The target is an acyl-CoA thioesterase, an enzyme that splits acyl-CoA into a free acid and coenzyme A. The site spans exposed strands, neighboring loops and the start of a helix, and the starting binder was a 72-residue miniprotein with two helices. All structures here were computer models, and all effects on binding were predicted from them rather than measured.

Target sequence: MTLREQEIQRRTELSVTRVTKAVFPSTTNHHNTLFGGTALAWMDEVSFIAATRFCRLPLVTVSTDRIDFNHPIAAGSIVELVGRVVKVGNTSLKVEVEVFVESMSCDGREKAIHGLFSFVAIDDDKRPVPVLPGFAT

Starting binder: NSAEEQEKEFRDLWDRKEKERRRLEREGRKIEKKLEKDGGKDEKTIKAFHRHLEKMEEFHREFMRELRKIFQ

A model of the two together, with the target as the first chain:
């Protein structure tokens, strides 16, 4: 394993980002009415945090792969989002976000949503820079 | 609106914007590959990258504007 690969493994482990939320029923709260839109916002935030923890450089999103909304997330659920860096290029990162749904009334969880977010590290002039300066590709 | 109606409106919005979203996804992947190939040093690729970022921002702004209408 190269020094670059060792550093990637170390930073990948340290940058895993987990956020857990309870989705409460409400008769007047619009929060429950935007499960899909709320999930998108949470996934975007979690992916950005994981990428930032990995490289500590300014980042911009350049692409997202298809996000499957095949599973509506009901009120009365516990939701966990897990963001993890899964690919490291020269100037780019890919972060996988998995969204798990768990009932409040029973054990077990299942993956409801999956997305892949690609970032490019930039300098102050928004020019691409290496994500791991000092570690040759 | 009921939770069910707003979820349907969100899915309809998501489906309406799918073609443009996927076009931006493909453009982003092509630019990412070019940046990796030229090490982020080719000025033509950097200009395309910056233009792509503007399109992403415009798409996000319009999507959020439409999403907010669902809240009325």
């Amino acid at each position: 394993m190269t020094l670059r690969e060792q550093e990637i493994q170390r930073r990948t482990e340290l940058s895993v980002t987990r956020v857990t939320k309870a989705v409460f029923p409400s008769t007047t709260n619009h929060h429950n009415t935007l499960f899909g839109g709320t999930a998108l916002a949470w996934m975007d935030e979690v992916s950005f945090i994981a990428a930032t923890r990995f490289c500590r450089l300014p980042l911009v999103t350049v692409s997202t792969d298809r996000i499957d909304f095949n599973h509506p997330i009901a009120a009365g659920s516990i939701v966990e989002l897990v963001g993890r860096v899964v690919k490291v290029g020269n100037t780019s990162l890919k972060v996988e976000v998995e969204v798990f749904v768990e009932s409040m009334s029973c054990d077990g969880r299942e993956k409801a949503i999956h997305g892949l977010f690609s970032f490019v590290a930039i300098d102050d002039d928004k020019r691409p820079v290496p994500v791991l300066p000092g570690f040759a590709t | 609106n009921s939770a069910e109606e707003q979820e349907k409106e969100f899915r309809d919005l998501w489906d309406r914007k799918e073609k443009e979203r996927r076009r931006l996804e493909r453009e982003g992947r092509k630019i990412e590959k070019k940046l990796e190939k030229d090490g982020g040093k080719d000025e033509k690729t950097i200009k395309a990258f910056h233009r792509h970022l503007e399109k992403m921002e415009e798409f996000h702004r319009e999507f959020m504007r439409e999403l907010r209408k669902i809240f009325q």

The first mutant, E32G, removed a binder glutamate that hydrogen-bonded to the target's Ser92 and Ser118 and formed a salt bridge with Lys94. Predicted affinity decreased, so the starting design remained the current lead. Glycine made no lasting contact, and it may also have loosened the helix.

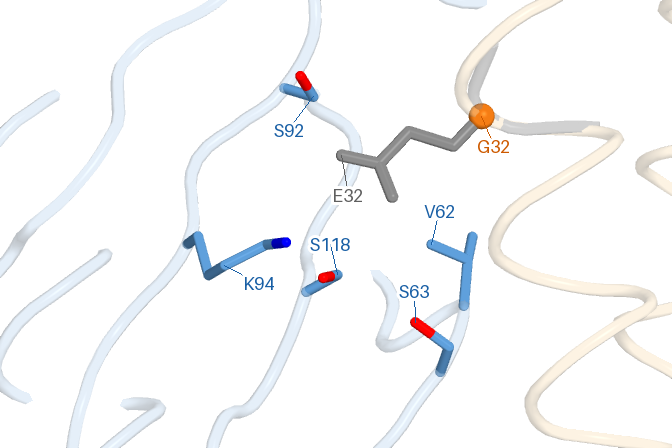
E32G near target Ser92, Lys94 and Ser118, with the old side chain gray, the new one orange and target residues blue. In every panel, a dashed line is a polar contact in that particular model; the discussion ignores those that don't recur across predictions.

Next came F10Y, R22Q and E25I. In the binder's first helix, Phe10 lay against target Gly36, Gly37 and Phe69, Arg22 had no steady partner, and Glu25 touched target Thr64 near the like-charged Asp65. The result was a large predicted loss. Tyr10 hydrogen-bonded to the target's Gly37 backbone but lost Phe69, Gln22 grazed Arg66, and Ile25 met Thr64 and Asp65. Losing the aromatic contact may have mattered, though no edit was isolated.

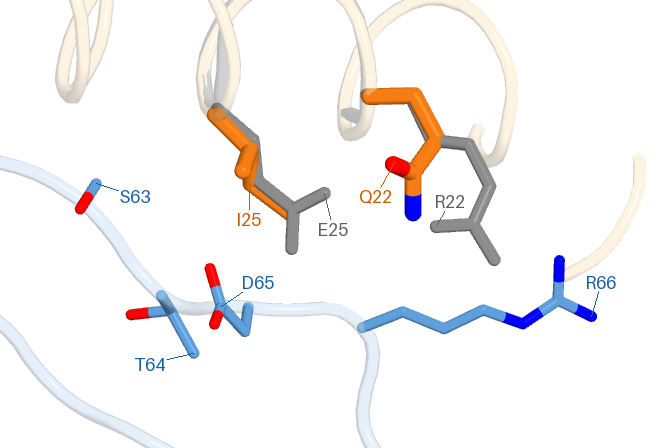
E25I and R22Q beside target Ser63, Thr64, Asp65 and Arg66.

E36I replaced a glutamate that hydrogen-bonded to the backbone of target Asn90, Thr91 and Ser92, and to the Ser92 side chain. It was predicted to be severely damaging. The binder could no longer be placed reliably, probably because isoleucine's side chain offers that loop no hydrogen bonds.

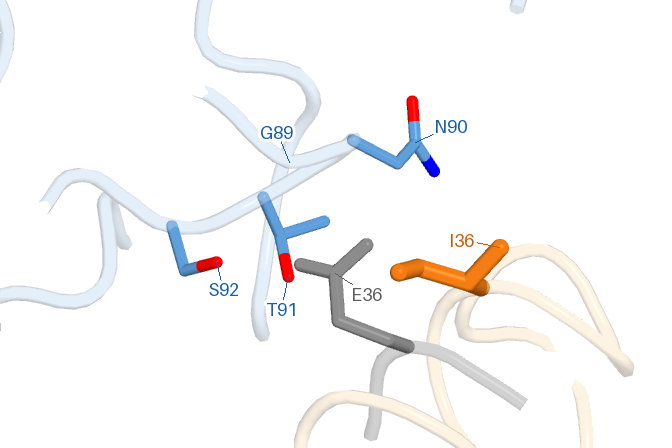
E36I at target Gly89, Asn90, Thr91 and Ser92.

R11F, M56L and F71Y changed an arginine bonded to the target's Phe69 backbone, a methionine skimming Thr61 to Ser63, and a phenylalanine against Leu34. The trio was predicted to be tolerated, without displacing the lead. Phe11 rested on target Phe69, Leu56 on Val62, and Tyr71 bonded to the Leu34 backbone, apparently an even trade.

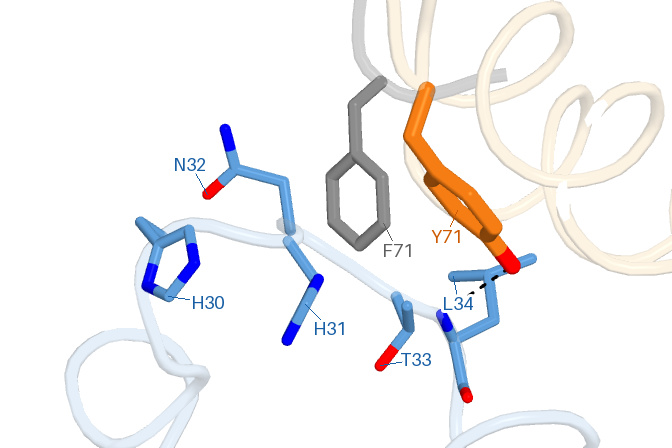
F71Y alongside target residues His30 to Leu34.

G28M, E32W and E36T altered a glycine close to target Val62 and Ser63, plus both glutamates that bonded to Ser92. This mutant ranked far worse and had no trustworthy pose. Crowding by methionine and tryptophan is plausible, as is disruption of the bonds to the loop.

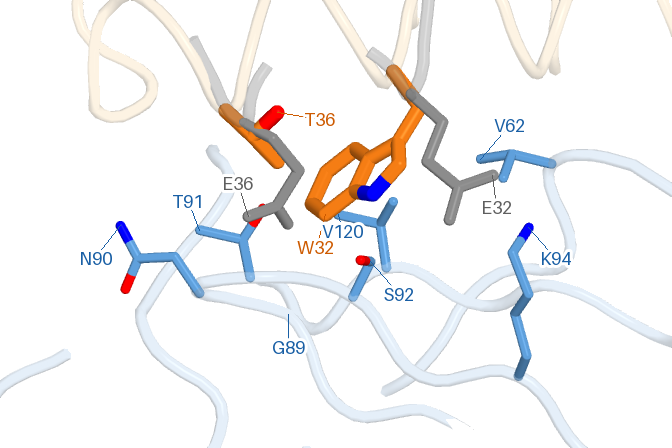
E32W and E36T laid onto the earlier design's pose, near target Val62, Gly89 to Ser92, Lys94 and Val120.

Q6W, paired with R22L at a non-contacting position, replaced a hydrogen-bond partner of target Thr33. Predicted affinity hardly moved, and the lead stayed. Trp6 leaned on target His30 and Phe35, perhaps offsetting the lost bond, while Leu22 stayed unengaged.

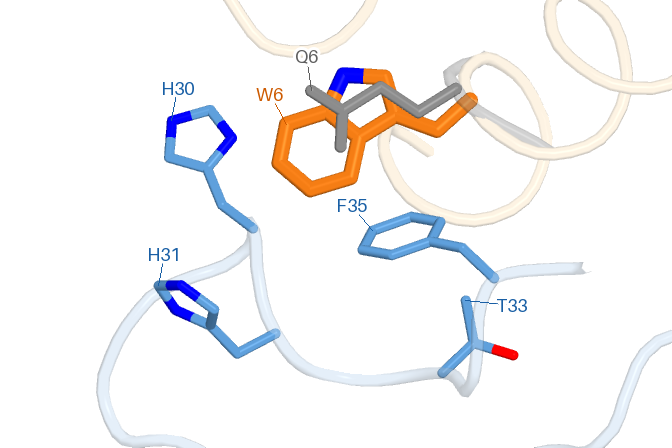
Q6W among target His30, His31, Thr33 and Phe35.

E32V revisited the glutamate that reached target Ser92, Ser118 and Lys94. Predicted affinity increased, and this became the current lead. Val32 only brushed target Val62, Ser92 and Val120, so contacts explain little. A compact nonpolar group may suit those valines better than either a charge or glycine's empty space.

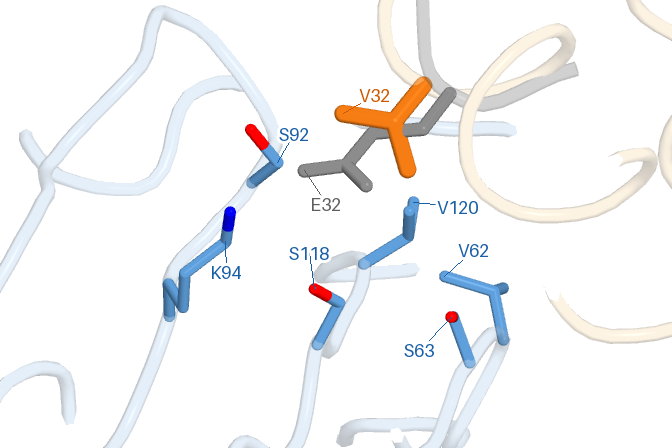
E32V near target Val62, Ser92, Lys94 and Val120.

E7N changed a glutamate with no consistent target contact. It was predicted to be neutral and was not kept. Asn7 touched target Phe35, seemingly too little to matter.

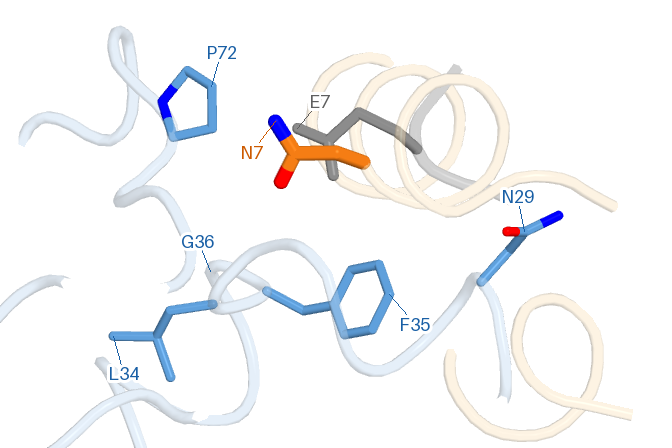
E7N near target Asn29, Leu34, Phe35 and Gly36.

F10W, E25R and F71K followed. Phe10 covered the target's Gly36, Gly37 and Phe69, Glu25 sat near Asp65, and Phe71 now touched Phe35. The combination ranked better and took over as lead. Trp10 kept its predecessor's partners and added target Phe35, Arg25 lay along Thr64 to Arg66, and Lys71 still reached Phe35. A broader ring over the glycines and relief of charge repulsion could both have helped.

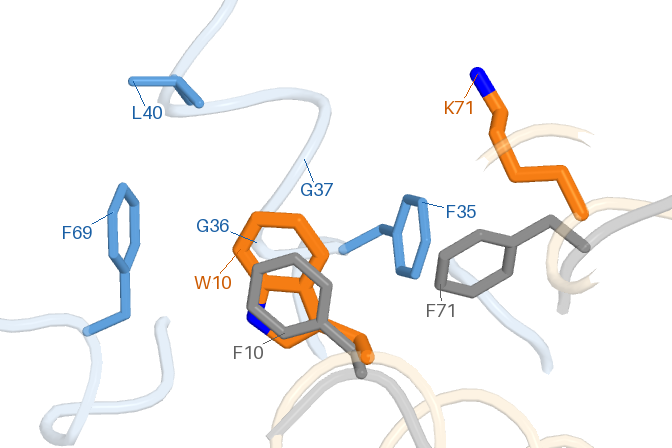
F10W and F71K with target Phe35, Gly36, Gly37, Leu40 and Phe69.

E4Q neutralized a glutamate that skimmed target His31. No real change was predicted, so it was set aside. Gln4 found no steady partner, suggesting a peripheral position.

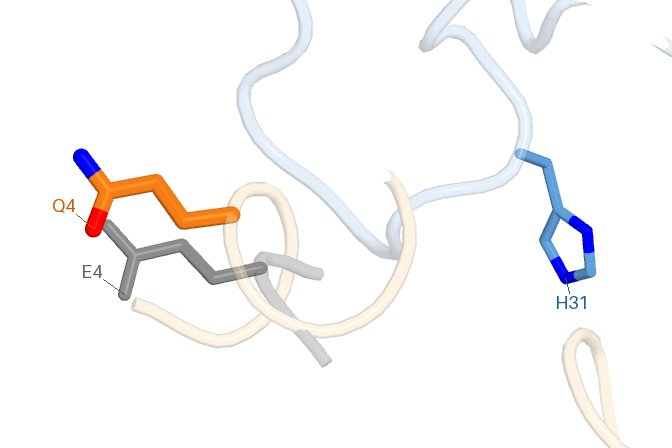
E4Q beside target His31.

E7N was then tried on this lead, where Glu7 hydrogen-bonded to target Asn29. The mutant ranked level and was dropped. Asn7 held no contact, so that bond seemed dispensable.

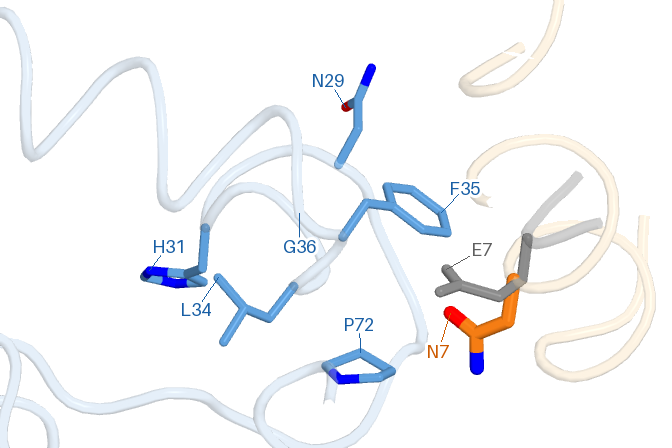
E7N with target Asn29, His31 and Leu34 to Gly36.

A3P, E36N and L67T changed an alanine against target His30 and His31, the glutamate gripping the Asn90 loop, and a leucine by Phe35. A predicted gain made this the current lead. Asn36 preserved the loop hydrogen bonds and added one through its own backbone, Pro3 grazed target Asn29 and Asn32, and Thr67 retained Phe35. The short amide may fit the loop well, but the credit cannot be divided.

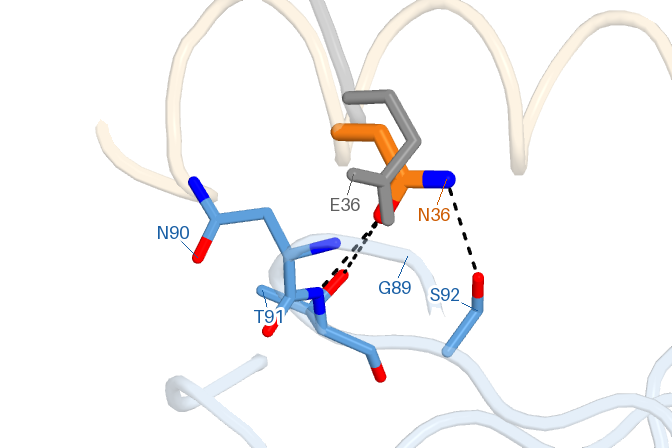
E36N against target Gly89 to Ser92.

H50Y, in the second helix, replaced a histidine that touched target Lys126 and bonded to its backbone. The swap was predicted to be tolerated, leaving the lead in place. Tyrosine reproduced both interactions, which likely explains the tie.

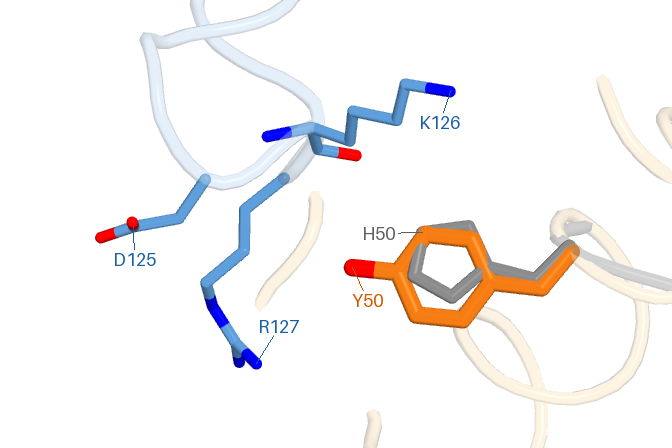
H50Y next to target Asp125, Lys126 and Arg127.

E4I, E43T and F49A altered the peripheral Glu4, a salt-bridge partner of target Arg127, and a phenylalanine nestled among target Val60, Val62, Val120, Ile122 and Pro128. Predicted affinity fell sharply, and the pose became uncertain. Emptying that hydrophobic patch is the likeliest cause, although the salt bridge went too.

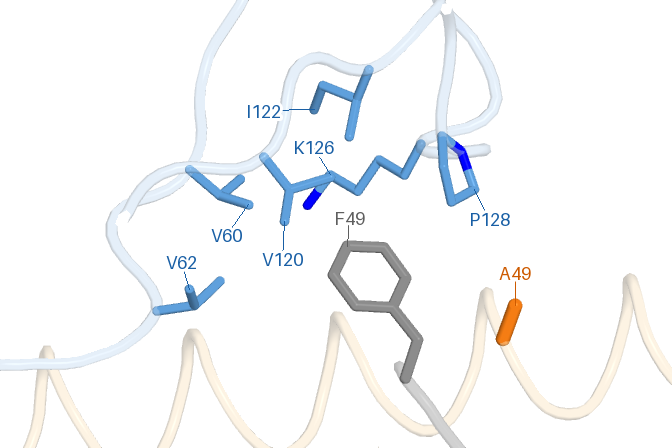
F49A amid target Val60, Val62, Val120, Ile122 and Pro128.

W10V, H50Q and H52F replaced the tryptophan spanning target Phe35 to Gly37, Leu40 and Phe69, and histidines bonded to the backbones of Lys126 and Val62. A large loss was predicted. Val10 fell out of contact, Gln50 still bonded to target backbone, and Phe52 touched Val62 without the hydrogen bond. Valine was probably too small to replace the ring.

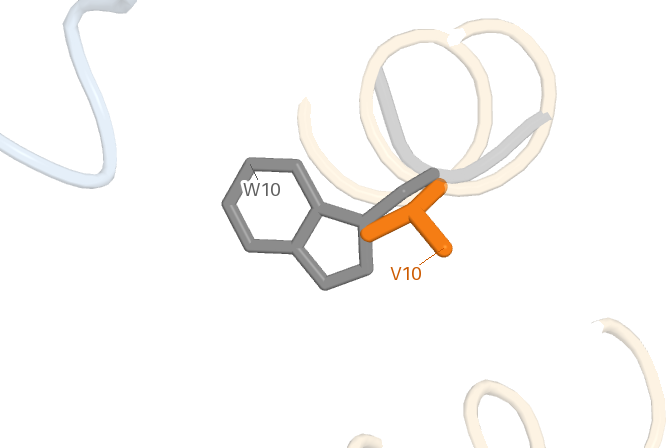
W10V with the old binder laid onto the new pose, and no target residue close enough to draw.

E7N returned alongside G28A. Glu7 by now touched target Phe35 and bonded to the Gly36 backbone, while Gly28 lay just within reach of Val62 and Ser63. The pair was predicted to be advantageous and was carried forward. Asn7 bonded to target Thr33 and the Leu34 and Gly36 backbones, and Ala28 settled against Val62. Since E7N alone had twice been neutral, the gain may have come from alanine filling a gap and steadying the helix, or from Asn7's changed surroundings.

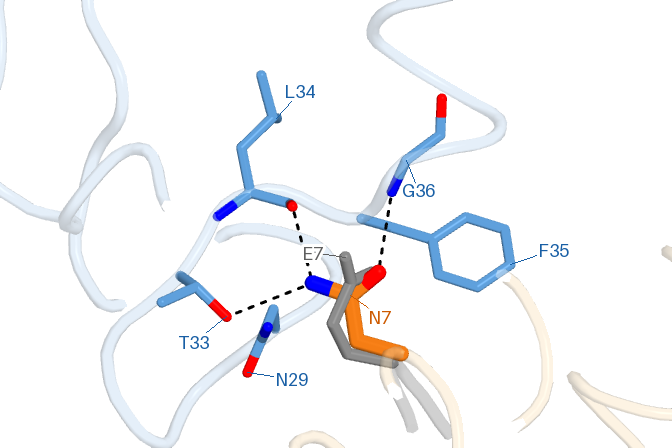
E7N among target Asn29 and Thr33 to Gly36.

K71Q swapped a lysine resting against target Phe35. Predicted affinity held steady, and the lead was retained. Glutamine made the same contact, so the charge appeared unimportant.

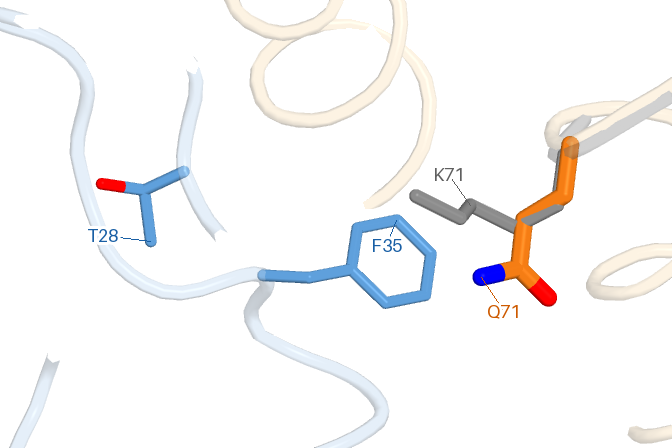
K71Q near target Thr28 and Phe35.

R11F, W14L and M56L came next. Arg11 touched the target's Phe69, Trp14 covered Leu40, Ile67 and Phe69 while bonding to the Ile67 backbone, and Met56 met Thr61 and Val62. The mutant ranked far worse. Phe11 and Leu56 kept target Phe69 and Val62, but Leu14 merely grazed Ile67. Because the other edits had appeared in a tolerated mutant, losing the tryptophan was the probable cause.

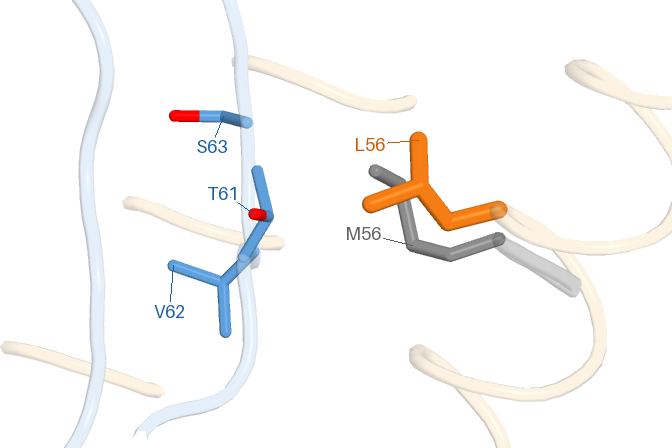
M56L beside target Thr61, Val62 and Ser63.

E18D, E43F and T67N changed residues that touched target Arg66, formed a salt bridge with Arg127 and rested on Phe35, respectively. They were predicted to be heavily damaging together. None of the replacements held a contact. The lost salt bridge is a suspect, though these effects were not separated.

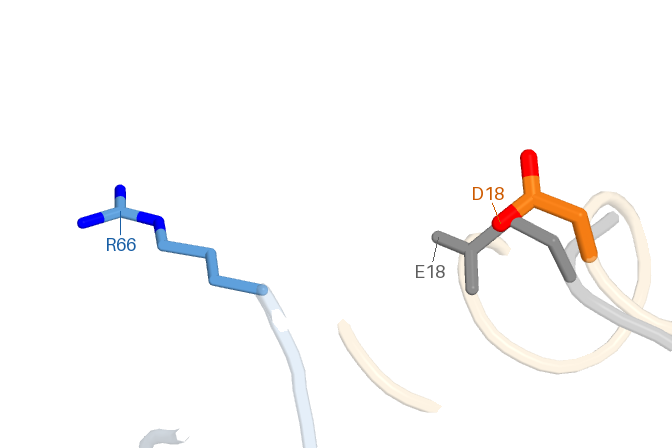
E18D near target Arg66.

The best design was therefore the lead that gained E7N and G28A, which also carried A3P, F10W, E25R, E32V, E36N, L67T and F71K. It ranked far better than the start, with a confidently modelled interface.

Final binder: NSPEEQNKEWRDLWDRKEKERRRLRREARKIVKKLNKDGGKDEKTIKAFHRHLEKMEEFHREFMRETRKIKQ

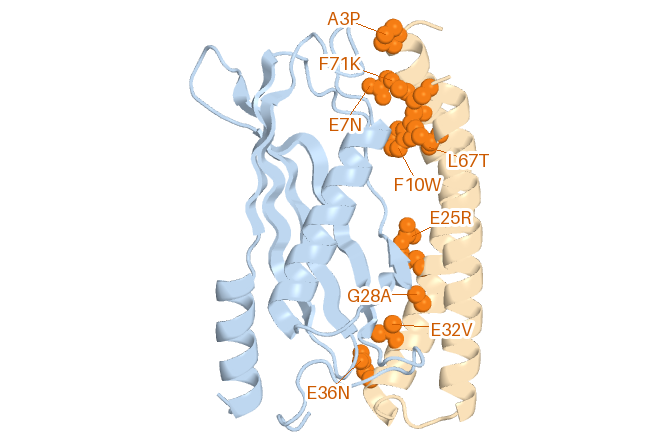
The final complex, with the target pale blue, the binder pale orange and side chains that differ from the start as orange spheres.

For this target, the predictions favor large aromatic anchors, although the evidence comes from combined edits. Binder positions 10 and 14 suited tryptophan, over the target surface formed by Gly36, Gly37, Leu40, Ile67 and Phe69, and position 49 suited phenylalanine in the patch around Val60, Val120 and Pro128. They also favor a hydrogen-bonding side chain such as asparagine at 36 for the target's Asn90 loop, and small nonpolar residues at 28 and 32 near its Val62.

Around these, the best model paired binder Arg25 with target Asp65 and binder Glu43 with target Arg127, while binder Asn7 bonded to the target's Thr33 loop. Binder positions 4, 50 and 71 accepted substitutions. The predictions argue against shrinking the aromatic anchors, putting isoleucine at 36 or glycine at 32, and, less certainly, crowding 28 and 32 or giving up the salt bridge at 43.